Scientist: The target is a transcription regulator PadR N-terminal domain-containing protein, or possibly one domain of it: MEDKVLRKLFLGFIQIHILHHASEHPIFGLWMLEELKEHGYNISAGTLYPILHSMEADGLLRKEEQNVDGKIRKYYSTTEKGASVLKEARLKAYELFKEIKE

The starting design is a 92-residue minibinder: MDELKKKLDKLDKLLEKLEKKDPSKISKKEVRELRRVYRKALDEQVKELRKWAANPDSEEGQKALKKADKYFDEVEKAYYRKERILKKVEAQ

Computed backbone of the complex, before any changes:
Amino acid sequence: MEDKVLRKLFLGFIQIHILHHASEHPIFGLWMLEELKEHGYNISAGTLYPILHSMEADGLLRKEEQNVDGKIRKYYSTTEKGASVLKEARLKAYELFKEIKE
Amino acid sequence: MDELKKKLDKLDKLLEKLEKKDPSKISKKEVRELRRVYRKALDEQVKELRKWAANPDSEEGQKALKKADKYFDEVEKAYYRKERILKKVEAQ
């Protein structure tokens, strides 16, 4: 069974990953799922997609829907607010790693 | 010209091979190769999305978006095929 405390921490780390990648290029759900699995996060679409929606609702991501040949695709990019949160998160992550790296 | 198509063709061949194989015979090296080949297809889509994001209203930007989207359903189906294989291997 997965530890509740560890799960909460990983959900936070996942949001930082999302902000980072969406600040470098538009992302989509399957791209982010595969990226997270490569970092060792075992996350399902059923968990990730609500996180993306919540982050968009919180103003951290903007969603762009594109109609390409009759199909609607959702792309996410980090907002100015999201970039500010990412900057703070980087600072805190760096300070944390330095303190506990041993 | 169509690097995404090339990557997807390679991916499809690998998926077909592994889907026919006894899951107990699929090696760790083959699992790593499947993830790597899938990732390379995603990387090609990202290249086009970057071009689109840089000049979204331009003819070049719209062309890049169409390239990224052209194979979106194929990449999505390949994702679930890959995950099915990996789950069968994990169950071993």

How does it sit on the target?

Colleague: The structures and all effects on binding here are computed, not measured. The binder uses its second and third helices. From helix 2, Leu42, Val46 and Leu49 cover a patch of target rings: His25, Pro26, Phe28, Trp31 and Tyr75. From helix 3, Leu65, Asp69, Phe72 and Asp73 meet the target's strands, while Tyr79 lies against its helical Leu30 and Leu33. Several salt bridges surround this packing.

Scientist: The first trial is Tyr38Thr, in the binder's helix 2. What does it do to binding?

Colleague: It strengthens predicted binding. Tyr38 rests against target Glu34, whereas threonine has no lasting contact. Elsewhere, binder Leu42 reaches target Leu30, and binder Asp43 and Tyr79 gain hydrogen bonds to target Trp31 and Glu34, respectively. Removing the bulky ring may let the helices settle more closely. Thr38 enters the running best.

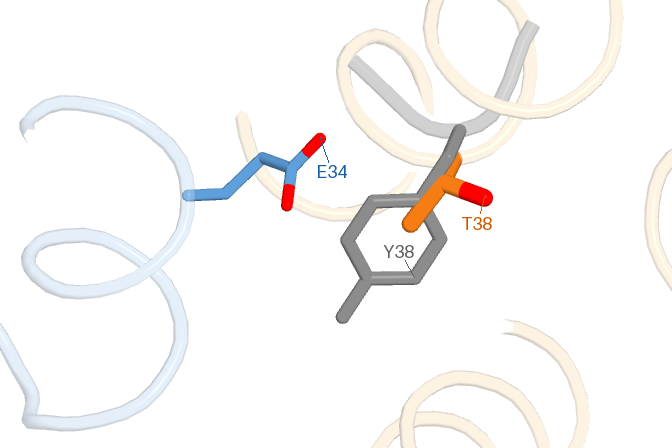
Tyr38Thr beside target Glu34, with the old side chain in gray, the new one in orange and the target residue in blue. Dashes in these pictures mark polar contacts in a single prediction; some don't hold up in repeat predictions, and the text doesn't count them.

Scientist: Give a verdict on Val46Lys/Asp69Phe: tighter, looser or the same?

Colleague: Much looser, as modelled. Lys46 still lies against target His25 and Trp31. Phe69 keeps the aspartate's contact with target Val68 and adds Arg73, but gives up a hydrogen bond to Tyr75. Binder Leu42 also loses target Phe28, and binder Leu49 loses Pro26 and Tyr75. This trial alone cannot apportion the blame, and the pair is dropped.

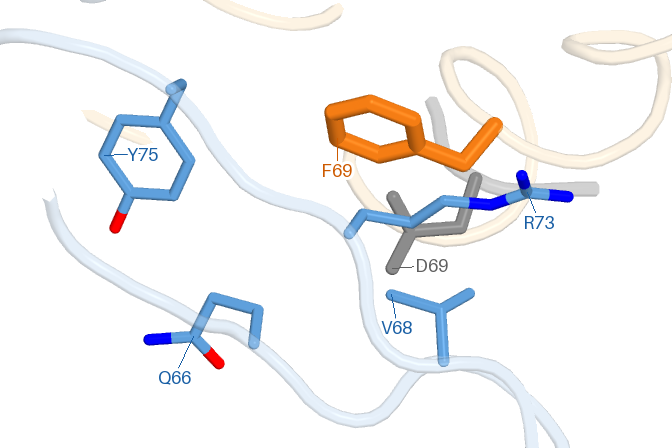
Asp69Phe with target Gln66, Val68, Arg73 and Tyr75.

Scientist: Does the Val46Ser variant bind more tightly than the running best?

Colleague: No, it is predicted to bind less tightly. Valine sits against target His25 and Trp31, while serine only grazes them, along with Pro26 and Phe28. Binder Phe72 also comes off target Phe28. In this design, a small polar side chain seems to leave the patch underfilled. Val46 stays.

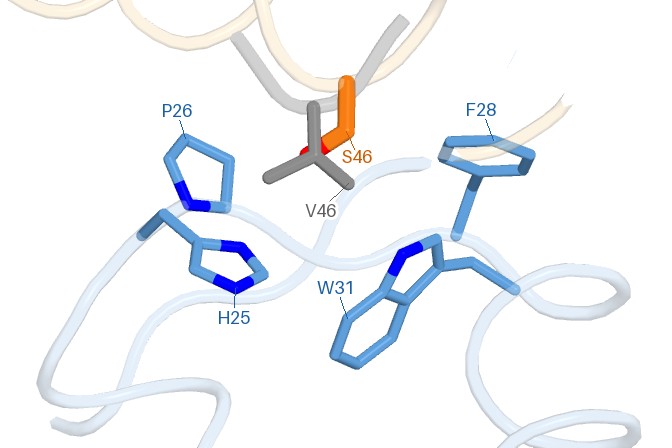
Val46Ser with target His25, Pro26, Phe28 and Trp31.

Scientist: What does Leu42His do to binding?

Colleague: It greatly weakens predicted binding. Leucine fits among target Phe28, Leu30, Trp31 and Glu34. With histidine, the binder cannot be placed reliably, so there are no new contacts to interpret. A rigid, polar ring plausibly suits this largely hydrophobic spot poorly. Leu42 stays.

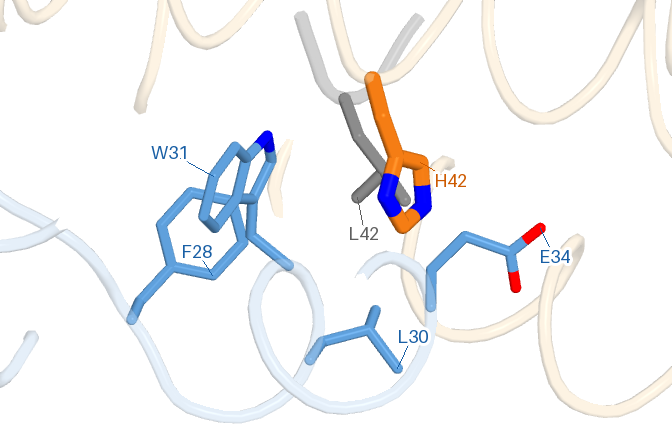
Leu42His with target Phe28, Leu30, Trp31 and Glu34.

Scientist: Your verdict on Asp69Phe alone: tighter, looser or the same?

Colleague: Tighter, by prediction. Aspartate touches target Val68 and hydrogen-bonds to Tyr75, while phenylalanine spreads across Val68, Arg73 and Tyr75. Binder Arg39 also gains target Trp31, and binder Val46 gains Phe28. Covering this strand surface appears to be worth more than the hydrogen bond. Phe69 joins the running best, and the earlier pair's loss now points to Lys46, perhaps because it brings a long, charged chain among the rings.

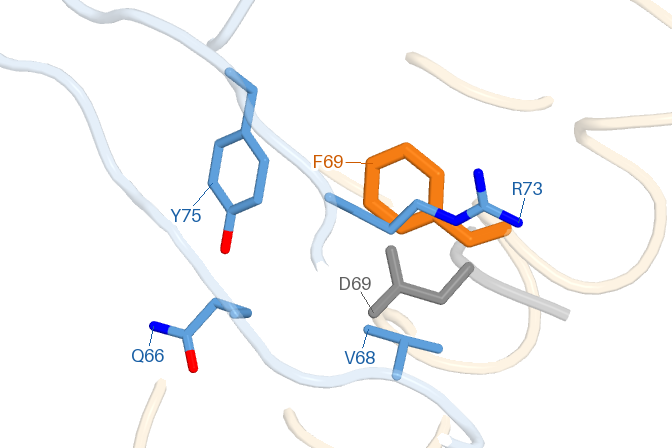
Asp69Phe with target Gln66, Val68, Arg73 and Tyr75.

Scientist: Does Leu49Glu/Ala53Gly bind more tightly than the running best?

Colleague: No, far less tightly in the prediction. Leu49 contacts target Pro26, Phe28 and Tyr75. Glutamate keeps only Tyr75 of these and hydrogen-bonds to Gln66. Gly53 gives up alanine's contact with target Pro26, and binder Trp52 loses target Glu64 and Tyr75. Charge in a hydrophobic patch and a helix-loosening glycine could each contribute. Neither is kept.

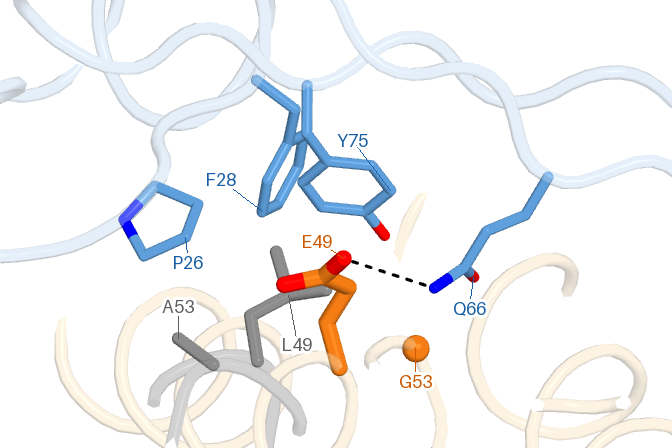
Leu49Glu/Ala53Gly with target Pro26, Phe28, Gln66 and Tyr75.

Scientist: What does Arg35Lys, in helix 2, do to binding?

Colleague: Nothing notable; predicted binding holds steady. Arginine forms a salt bridge with target Glu34, which lysine hardly reaches, and binder Arg39 slips off target Trp31. That bridge seems to contribute little. The running best keeps Arg35.

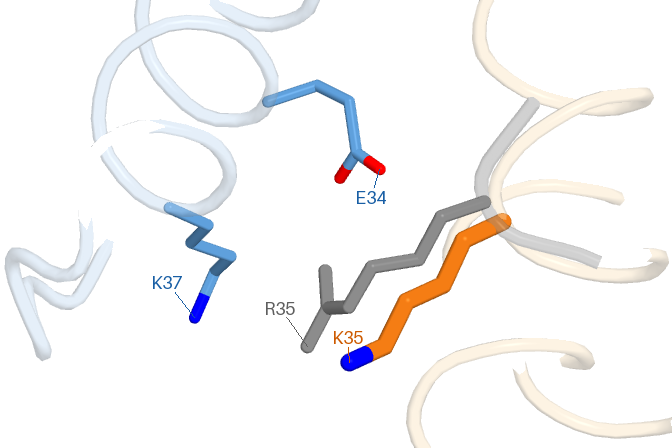
Arg35Lys with target Glu34 and Lys37.

Scientist: And Leu42Met: tighter, looser or the same?

Colleague: Much looser, as computed. Methionine retains target Leu30, Trp31 and Glu34 but misses Phe28. Binder Val46 loses Phe28 too, and binder Arg39 and Trp52 each shed a contact. Methionine is also hydrophobic, so leucine's branched shape probably matters here.

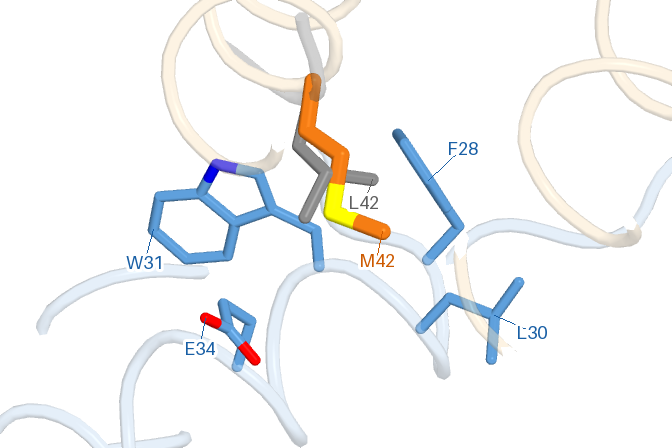
Leu42Met with target Phe28, Leu30, Trp31 and Glu34.

Scientist: Does Leu49Glu/Glu83Asp bind more tightly than the running best?

Colleague: No, it is expected to bind far less tightly. Leu49 normally covers target Pro26, Phe28 and Tyr75, while Glu83, in helix 3, forms a salt bridge with target Lys37 near the like-charged Glu34. The variant has no dependable placement, so contacts cannot explain the result. Both pairs containing Glu49 fare badly, which casts suspicion on it without isolating it. Both substitutions are dropped.

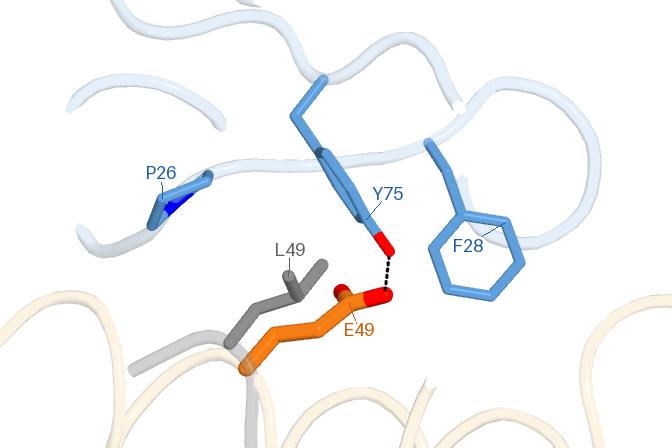
Leu49Glu with target Pro26, Phe28 and Tyr75.

Scientist: What does Asp73Lys do to binding?

Colleague: It sharply weakens modelled binding. Aspartate forms salt bridges with Lys71 and Arg73 on a target strand. Lysine loses both and merely leans on Lys71, while binder Arg39 and Trp52 lose target Trp31 and Glu64, respectively. Reversing the charge probably turns attraction into repulsion. Asp73 stays.

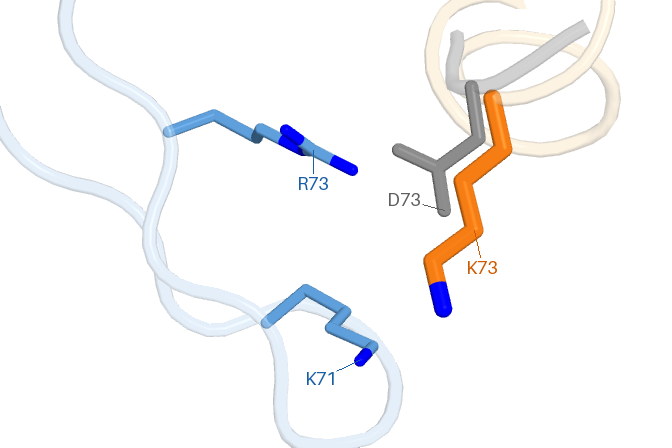
Asp73Lys with target Lys71 and Arg73.

Scientist: Give a verdict on Arg50Met/Phe69Gly: tighter, looser or the same?

Colleague: Far looser, by prediction. In helix 2, Met50 keeps arginine's contact with target His25 but cannot make its hydrogen bond to the Glu24 backbone. Gly69 only skims target Val68 and Tyr75, leaving the surface that the ring covers largely bare. The binder shifts, and its Arg39, Val46 and Trp52 each lose an aromatic partner. Either substitution could be responsible, and neither is carried forward.

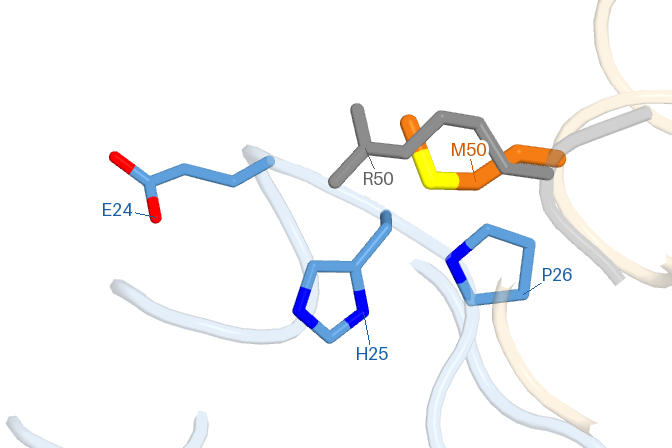
Arg50Met with target Glu24, His25 and Pro26.

Scientist: Does the Val46Ala variant bind more tightly than the running best?

Colleague: No, much less tightly, as modelled. Valine now contacts target His25, Phe28 and Trp31, and alanine scarcely reaches them. Binder Arg39, Trp52 and Leu65 also lose a contact apiece. Alanine is nonpolar and favors helices, so lost bulk is the likelier cause, at least with these neighbors. Val46 stays.

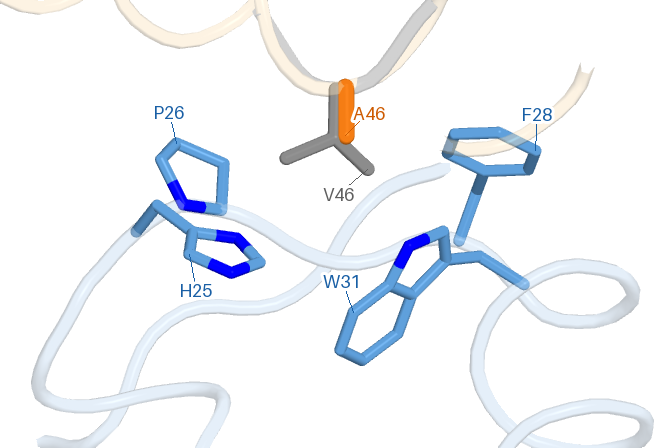
Val46Ala with target His25, Pro26, Phe28 and Trp31.

Scientist: What does Trp52Asn/Phe72Tyr do to binding?

Colleague: It strengthens predicted binding. Trp52, in helix 2, lies against target Pro26, Glu64 and Tyr75, whereas asparagine just brushes Tyr75. Binder Ala53 also leaves Pro26. In helix 3, Tyr72 keeps phenylalanine's contacts with target Phe28 and Arg73 and adds Leu30. That extra reach may help, or shedding tryptophan's bulk may ease the fit, but the two effects cannot be separated. Both enter the running best.

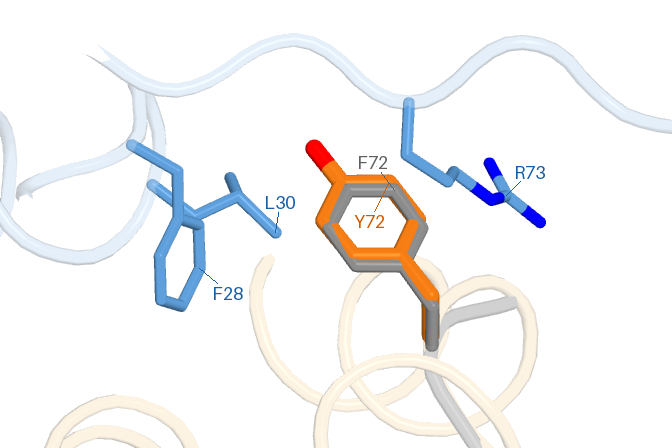
Phe72Tyr with target Phe28, Leu30 and Arg73.

Scientist: Your verdict on Leu42Gln: tighter, looser or the same?

Colleague: Much looser in the prediction. Glutamine hydrogen-bonds to the backbone of target Leu30, but of leucine's four packing partners it keeps only Trp31. Contacts rearrange elsewhere too, with binder Phe69 gaining target Phe28 and Gln66 and binder Leu65 losing Val68. One hydrogen bond apparently cannot replace a close hydrophobic fit. Leu42 stays.

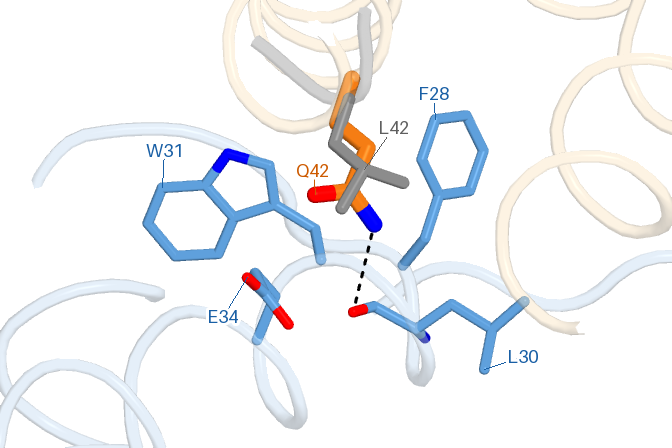
Leu42Gln with target Phe28, Leu30, Trp31 and Glu34.

Scientist: Does Val46Ser, made on the present running best, bind more tightly?

Colleague: No, it is predicted to bind about as tightly. Serine again makes only glancing contact with target His25, Pro26, Phe28 and Trp31. Binder Ala53 regains target Pro26, while binder Leu49 loses Phe28 and binder Arg50 loses its backbone hydrogen bond. Given serine's earlier cost, the need for valine seems to depend on the surrounding residues, though the contacts don't explain the tolerance. Val46 is retained.

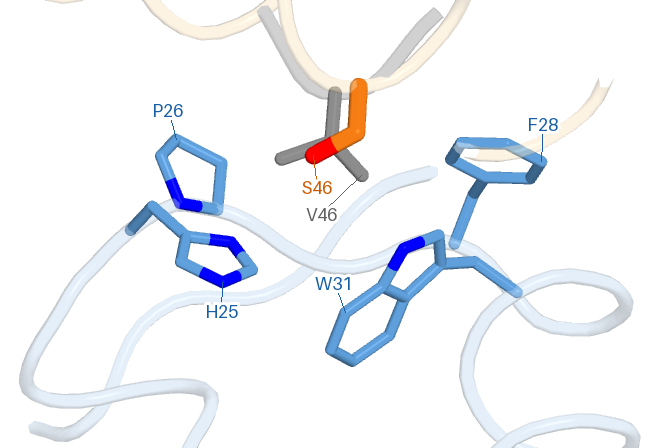
Val46Ser with target His25, Pro26, Phe28 and Trp31.

Scientist: What does Phe69Thr do to binding?

Colleague: It greatly weakens computed binding. Threonine still touches target Val68 and Arg73, but meets Tyr75 through a hydrogen bond in place of packing. Binder Tyr72 picks up target Tyr75 and binder Ala53 picks up Pro26, while binder Leu65 and Glu83 lose packing against target Val68 and Lys37, respectively. As with aspartate, a small polar group seems a poor replacement for a broad ring. Phe69 stays.

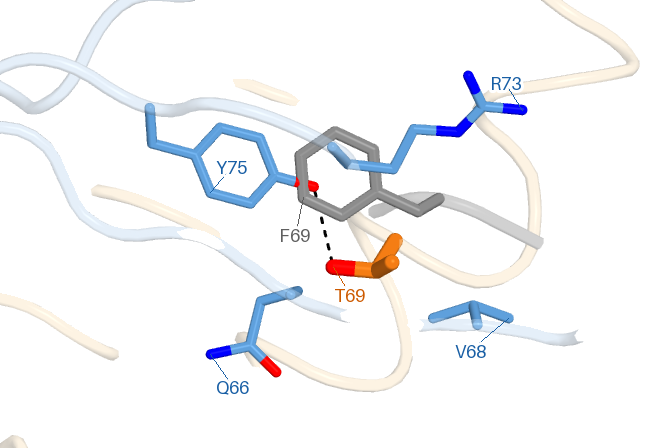
Phe69Thr with target Gln66, Val68, Arg73 and Tyr75.

Scientist: Which design is best overall?

Colleague: The one carrying Tyr38Thr/Trp52Asn/Asp69Phe/Phe72Tyr. It is predicted to bind far more tightly than the start, with a confidently modelled interface. Its sequence is: MDELKKKLDKLDKLLEKLEKKDPSKISKKEVRELRRVTRKALDEQVKELRKNAANPDSEEGQKALKKAFKYYDEVEKAYYRKERILKKVEAQ

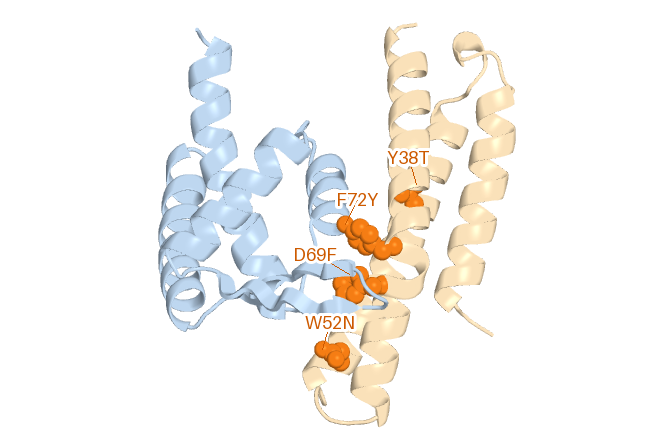
The whole final complex, with the target in pale blue, the binder in pale orange and the side chains that differ from the start as orange spheres.

Scientist: So what does this target want from a binder?

Colleague: The predictions favor well-fitted hydrophobic cover over target Phe28, Leu30, Trp31 and Tyr75. On binder helix 2, that means leucine at 42, where histidine, methionine and glutamine all fall far short. Valine is the dependable choice at 46, although serine is tolerated in one setting. Leucine appears preferable at 49, but that evidence comes only from paired substitutions.

On helix 3, they favor phenylalanine at 69, lying across target Val68, Arg73 and Tyr75, and aspartate at 73, facing target Lys71 and Arg73. Binder Tyr72 is favored together with Asn52. More bulk is not always useful, since threonine at 38 does better than tyrosine without a steady contact of its own.

They argue against putting charges into the patch of rings, placing a positive residue at binder position 73, or trading the packing at 42 or 69 for a hydrogen bond.